# Substitutions in a minibinder against the SecY-interacting protein

A helix-borne tryptophan was the most distinctive residue of this site on the SecY-interacting protein from Oceanospirillales. The first two helices of a 63-residue minibinder gathered around it, while a loop and the third helix reached toward neighbouring loops and strands. All structures and outcomes here were computed, and none came from experiment.

Target sequence: MNASRSDLISALQQFHRRHFQSYQQQHHQPPTVEHDSDWPSPCEQGEVKNGETAHWQPVPCEPPLDFANIEQALELELHPDIKTYFGSFFCANLAAQASDGKLELLFPWSPEDFERLQENMLGHVWMKRQLRQQETVFFAVTDIDDVILSVVNSTGEIWAEKVGKKPHRKIAGSMTEFITSLEPVV

Starting binder sequence: MKTKGMSLKEILELLDRELEIALAEAGDRSVDDIIVSVYATLFEDNPFKQDDPIRDVYAYFLE

Co-folded model of the target and the binder:
Amino acid sequence: MNASRSDLISALQQFHRRHFQSYQQQHHQPPTVEHDSDWPSPCEQGEVKNGETAHWQPVPCEPPLDFANIEQALELELHPDIKTYFGSFFCANLAAQASDGKLELLFPWSPEDFERLQENMLGHVWMKRQLRQQETVFFAVTDIDDVILSVVNSTGEIWAEKVGKKPHRKIAGSMTEFITSLEPVV
Amino acid sequence: MKTKGMSLKEILELLDRELEIALAEAGDRSVDDIIVSVYATLFEDNPFKQDDPIRDVYAYFLE
């Protein structure tokens, strides 16, 4: 399934809004992070010292983040949903509930974090190639120790996999379908 | 840190080199386990942001 870019962006924005609303309802304040001066972000609001609490919100990437460097290094075209998911917003990681359990969605926190994310993608794809498995890109960790969620690059399908093993369970037909099915956890 | 300051291509070259070394020293270990170990060890040294939950997954795998 080839979900359109605008549908996935809309699904992400709707999830962001529901997370924000749920967080305010439960905690009686906007979402917070502990500020880390080694990892400043456009998402943070106000000036705070290292270790202090900052409020934050997602920030659209305009223009979207560029994957040309990693695509050139891997000699691989990344699935459009991977590029839309990781390239459209700076955001903190977001906890969520799926039908099968809890998970944490991974996002780039800042431009510097996007560079780190590309290194993580590179290493994972390198490992999949050495293992002669389908190329996947992970985007979430789950409440099961070594189980992560990934996009299968050739299809855009969402699968669970254990690190180092072939994907073992199909979760959704597309990223848009998957994100739409989630409930925020605050 | 093994990957700090490296280009993406340099990281691929490092991974390939580390795998070659590890395979030469492998003894009885399976090739698949060696591959995952090379990847996971390099990412142990990669600078994750402090709160990155994927770090915990790779730390668990290396135990």

Each variant was built on and compared with the current lead, initially the starting binder. Substitutions always refer to the binder.

1. Asp51Phe replaced a helix 3 aspartate that had no lasting contact with the target. Predicted binding was improved, and the variant became the current lead. Phe51 only grazed target Asn120, but binder Phe48 now met target Trp39, and binder Gln50 formed hydrogen bonds with target Cys91 and Asn93. Removing the charge may have helped the adjoining loop settle.

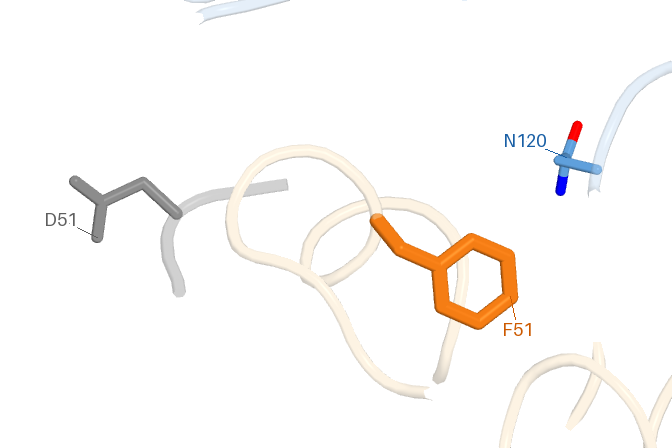
Asp51Phe near target Asn120, with the old binder laid onto the new pose, the old side chain gray, the new one orange and the target blue. In every panel, a dashed line is a polar contact in that particular model; only those that persist from model to model count as bonds in the text.

2. Leu15Arg, Leu19Ala, Asp32Phe and Phe48Gln came together. On the target, both leucines had touched Trp126, Asp32 had met Leu131, and Phe48 had lain against Trp39, Arg116, Leu117 and Asn120. Predicted affinity was far lower, and the set was dropped. Arg15 and Ala19 still reached Trp126 and Phe32 added contacts, while Gln48 merely brushed Trp39. Placing a charge against the tryptophan was a plausible cause, though it was not tested alone.

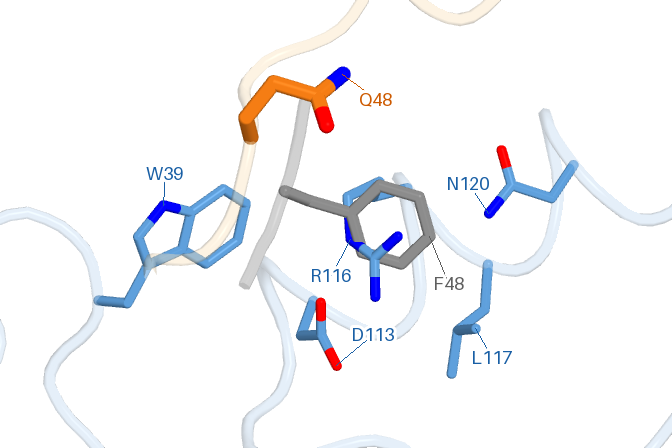
Phe48Gln with target Trp39, Asp113, Arg116, Leu117 and Asn120.

3. Gln50Asp changed a loop glutamine that had hydrogen-bonded to target Asn93 and the backbone of Cys91 and Phe107. The variant was expected to be a weaker binder and was not kept. Asp50 held no persistent contact. It was probably too short for that network, lacked the amide's hydrogen-bond donor, and may have been repelled by target Asp113.

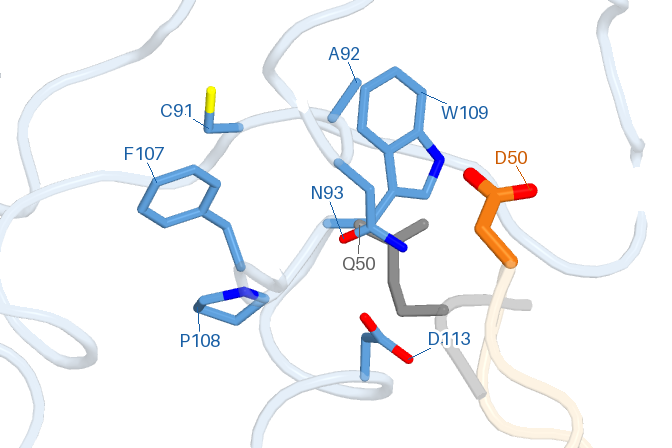
Gln50Asp with target Cys91, Asn93, Phe107, Trp109 and Asp113.

4. Val38Ile and Phe48Trp enlarged a helix 2 residue beside target Trp126 and the loop ring beside target Trp39, Arg116, Leu117 and Asn120. Predicted binding was essentially unchanged, so the current lead stood. Ile38 kept its contact, while Trp48 retained only Arg116 and Leu117. The extra bulk apparently offered no net benefit.

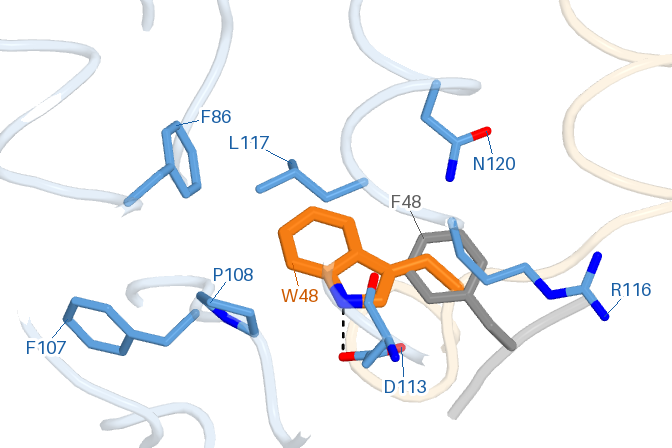
Phe48Trp with target Asp113, Arg116, Leu117 and Asn120.

5. Val57Tyr and Tyr60Lys altered helix 3, where Val57 had touched target Asp146 and Val163 and Tyr60 had no regular partner. Predicted affinity was higher, and both were carried forward. Tyr57 added target Val141, Val147 and Ile148 and hydrogen-bonded to the Thr142 backbone, while Lys60 formed a salt bridge with Asp146. The wider packing, the charge pairing or both could have been responsible.

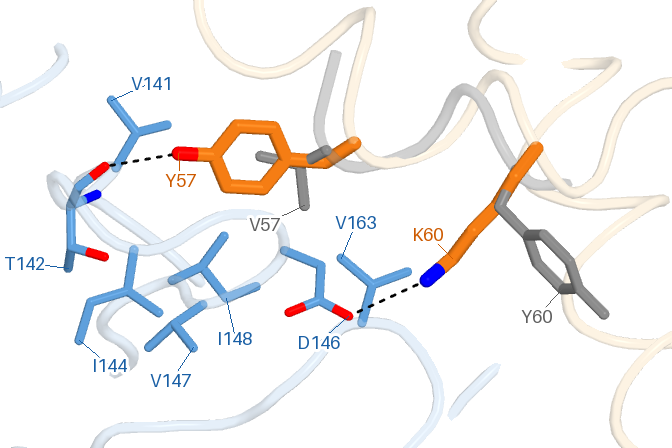
Val57Tyr and Tyr60Lys with target Val141, Thr142, Asp146, Ile148 and Val163.

6. Tyr57Trp exchanged the tyrosine lying among target Val141, Ile148 and Val163 for a larger ring. This reduced predicted binding, and the tyrosine stayed. Trp57 rested on target Asp145, Asp146 and Val163, giving up Val141, Val147, Ile148 and the Thr142 hydrogen bond. The indole was probably too large for that nonpolar patch.

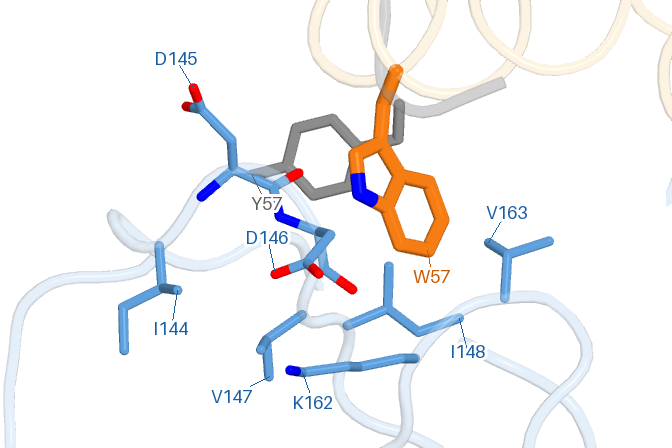
Tyr57Trp with target Asp145, Asp146, Ile148 and Val163.

7. Tyr39Leu removed a helix 2 ring that had hydrogen-bonded to target Asn120 and covered Gly123, His124 and Met127. Predicted affinity was similar, and the substitution was not adopted. Leu39 kept only Gly123 and Met127, suggesting that the ring and its hydrogen bond were dispensable.

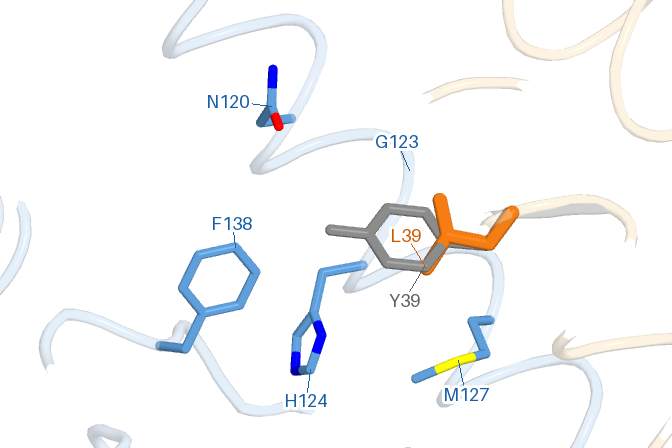
Tyr39Leu with target Asn120, Gly123, His124 and Met127.

8. Asp16Ser and Phe51Gly shortened a hydrogen-bond partner of target Trp126 and removed a ring that by then lay against target Leu106, Leu117 and Phe138. The current lead remained, as predicted binding was about the same. Ser16 preserved the hydrogen bond, but Gly51 made no stable contact. The earlier gain at position 51 may therefore have owed more to losing aspartate than to adding phenylalanine.

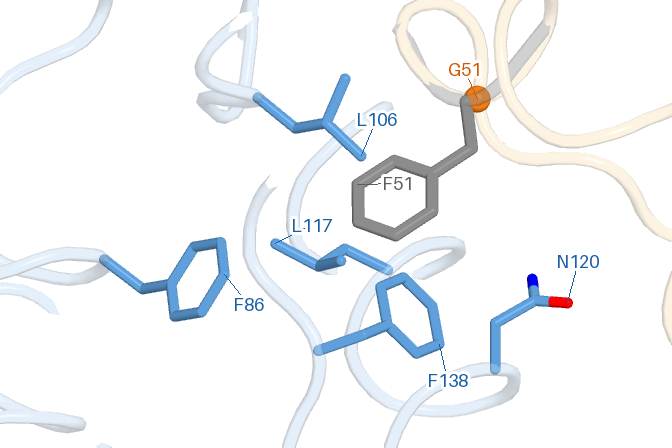
Phe51Gly with target Phe86, Leu106, Leu117 and Phe138.

9. Ile35Ala and Phe43His both fell in helix 2. Ile35 had sat against target Met127, Gln130 and Leu131, and Phe43 had skimmed target Asn120. Predicted affinity was lower, and neither was kept. His43 gained a hydrogen bond to Asn120, but Ala35 reached only Gln130, and binder Leu8 and Leu12 lost some contacts. Lost nonpolar packing likely outweighed the new bond, although the substitutions were not separated.

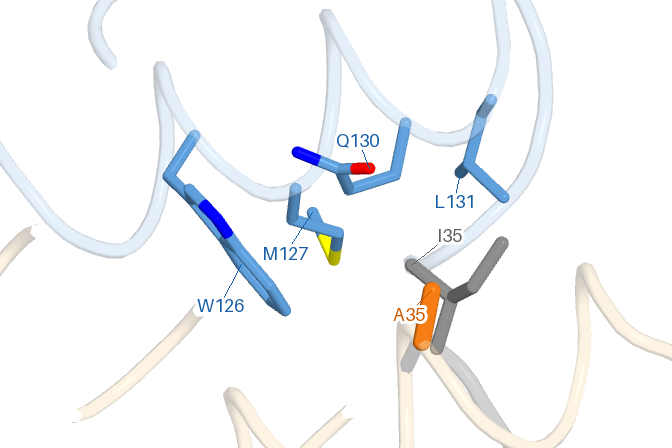
Ile35Ala with target Trp126, Met127, Gln130 and Leu131.

10. Ile34Val, Phe43Leu, Phe48Gly and Tyr57Val each made a side chain smaller. Ile34 had no consistent target contact, Phe43 had grazed target Asn120, Phe48 had lain near target Trp39 and Leu117, and Tyr57 had covered the target's Val141 patch. The result was expected to be a stronger binder and became the current lead. Val34 stayed off the interface, Leu43 settled against Asn120, and Gly48 made only light contact. Val57 kept most of the tyrosine's partners, and binder Lys49 gained target Trp109 and a backbone hydrogen bond to Asp113. A better leucine fit or a more flexible loop might have helped, but no single substitution could be credited.

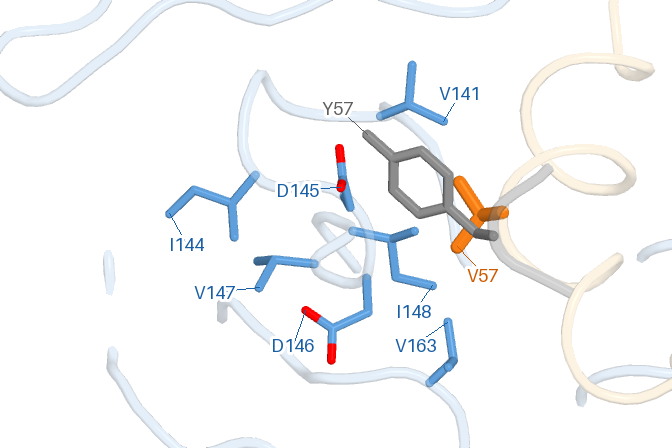
Tyr57Val with target Val141, Asp146, Ile148 and Val163.

11. Ser7Thr, Asn46Tyr, Gln50Glu and Val57Ala were combined. Ser7 had no regular partner, the Asn46 backbone had bonded to target Arg116, Gln50 had held its network around target Asn93, and Val57 had touched the target's Val141 patch. Predicted binding was reduced, and the set was discarded. Thr7 remained unengaged, Tyr46 leaned on target Arg116 and Asn120, and Ala57 scarcely reached the surface. Glu50 lost most of the hydrogen bonds and sat near the like charge of target Asp113, making it a likely contributor given the Gln50Asp result.

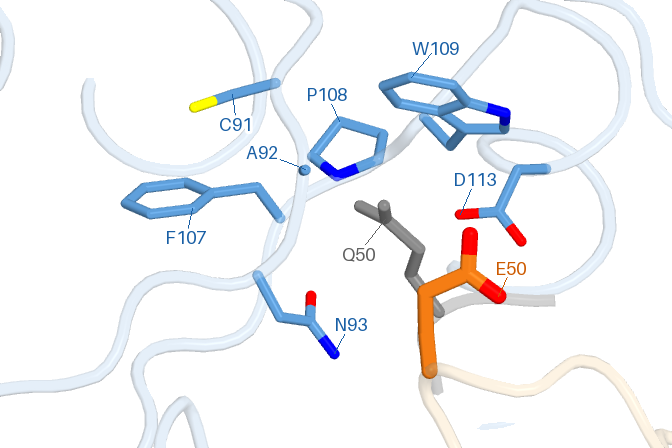
Gln50Glu with target Cys91, Asn93, Phe107, Trp109 and Asp113.

12. Tyr39Asn replaced the ring spanning target Gly123, His124 and Met127, at that stage hydrogen-bonded to the Asn120 backbone. Predicted affinity hardly moved, and the tyrosine was retained. Like leucine before it, Asn39 touched just Gly123 and Met127, which appeared to be sufficient.

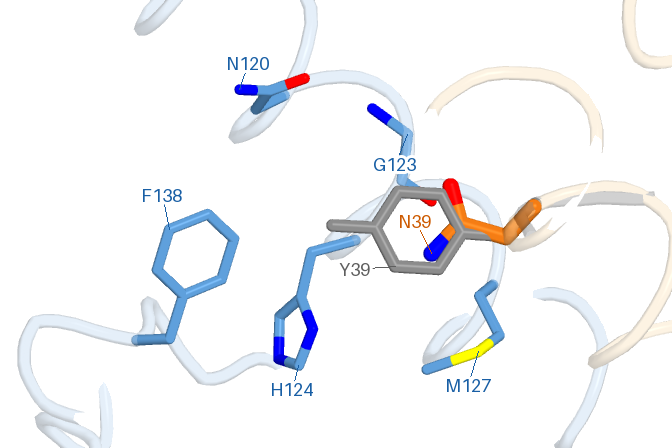
Tyr39Asn with target Asn120, Gly123, His124 and Met127.

13. Leu8Trp enlarged a helix 1 residue that had contacted target Asn69, Ile70, Gln118, Glu119 and Leu122. The variant was expected to bind about as well as the current lead, which stayed in place. Trp8 kept all those partners and added target Glu115, so this edge of the site seemed to accept bulk without rewarding it.

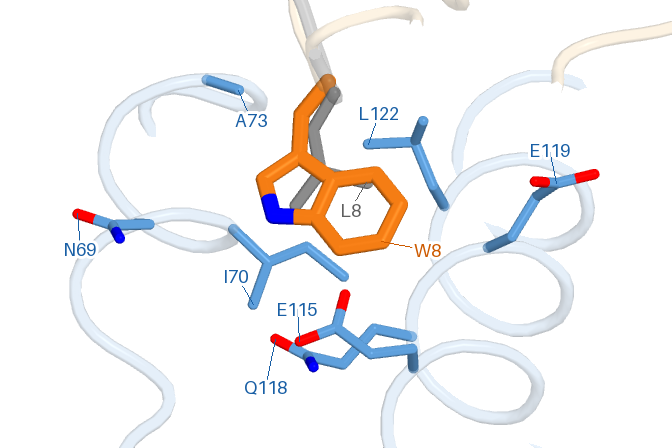
Leu8Trp with target Asn69, Ile70, Glu115, Glu119 and Leu122.

14. Thr3Tyr, Ile11Tyr, Leu15Arg and Lys60His came as a set. On the target, Thr3 had hydrogen-bonded to Glu119, Ile11 had met Glu119 and Leu122, Leu15 had rested on Trp126, and Lys60 by then only brushed Asp146. Predicted binding was greatly reduced, and none was carried forward. Tyr3 lost the hydrogen bond, Tyr11 and Arg15 kept the same neighbours, and His60 made only glancing contact. Binder Gln50 also lost its bond to target Cys91. These shifts did not readily explain so large a drop, but Leu15Arg, shared with variant 2, again suggested a cost for burying charge.

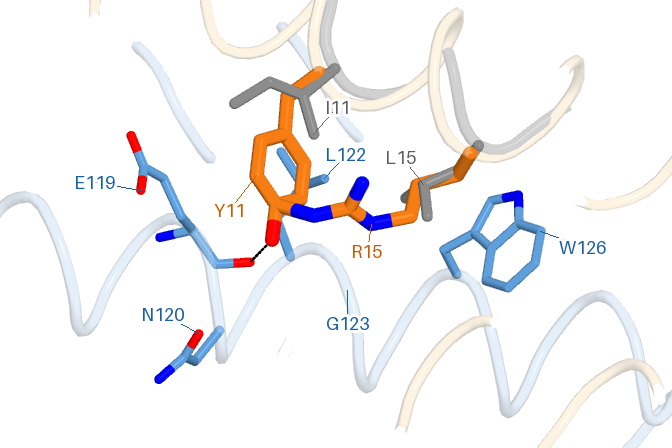
Ile11Tyr and Leu15Arg with target Glu119, Leu122, Gly123 and Trp126.

15. Lys9Asn, Leu12Phe, Asp16Glu and Val57Phe changed helices 1 and 3. On the target, Lys9 had touched Ala73, Leu12 had spanned Ala73, Leu74, Leu122 and Trp126, Asp16 had bonded to Trp126, and Val57 had occupied the Val141 patch. Predicted affinity was roughly unchanged, leaving the current lead in place. Asn9 kept Ala73 while Phe12 lost it, Glu16 added a hydrogen bond to target Gln130, and Phe57 added target Asp145 and Val147. Gains and losses may have cancelled.

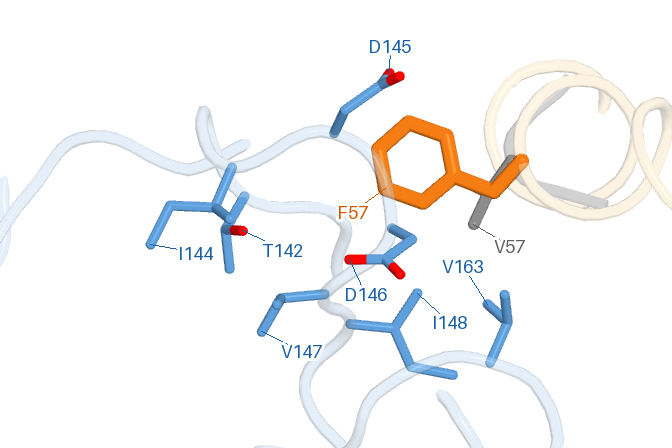
Val57Phe with target Asp145, Asp146, Val147, Ile148 and Val163.

The best design overall was variant 10, with a confidently modelled interface and far higher predicted affinity than the start. It carried Ile34Val, Phe43Leu, Phe48Gly, Asp51Phe and Tyr60Lys, with position 57 back at valine.

Final binder sequence: MKTKGMSLKEILELLDRELEIALAEAGDRSVDDVIVSVYATLLEDNPGKQFDPIRDVYAKFLE

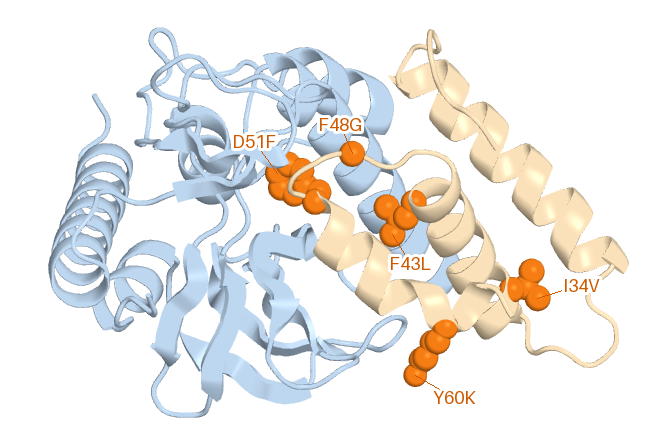
The whole final complex, with the target pale blue, the binder pale orange and side chains that differ from the start as orange spheres.

The predictions favored a nonpolar binder face around target Leu122, Trp126, Met127 and Leu131, supplied by Leu12, Leu15, Leu19 and Ile35, with a hydrogen-bonding side chain at position 16. In the binder loop, they favored the neutral amide of Gln50 against target Asn93 and nearby backbone, flanked by Lys49 near target Asp36 and Asp113 and by an uncharged residue at 51. Binder position 57 covered target Val141, Ile148 and Val163, and appeared to accept valine, tyrosine or phenylalanine. Binder positions 8 and 39 tolerated the substitutions tried, and 48 did not need a ring.

The predictions disfavored aspartate at binder position 50 and tryptophan at 57, each tested alone. On the less direct evidence of combined substitutions, they also argued against glutamate at 50, alanine at 35 or 57, and especially arginine at 15.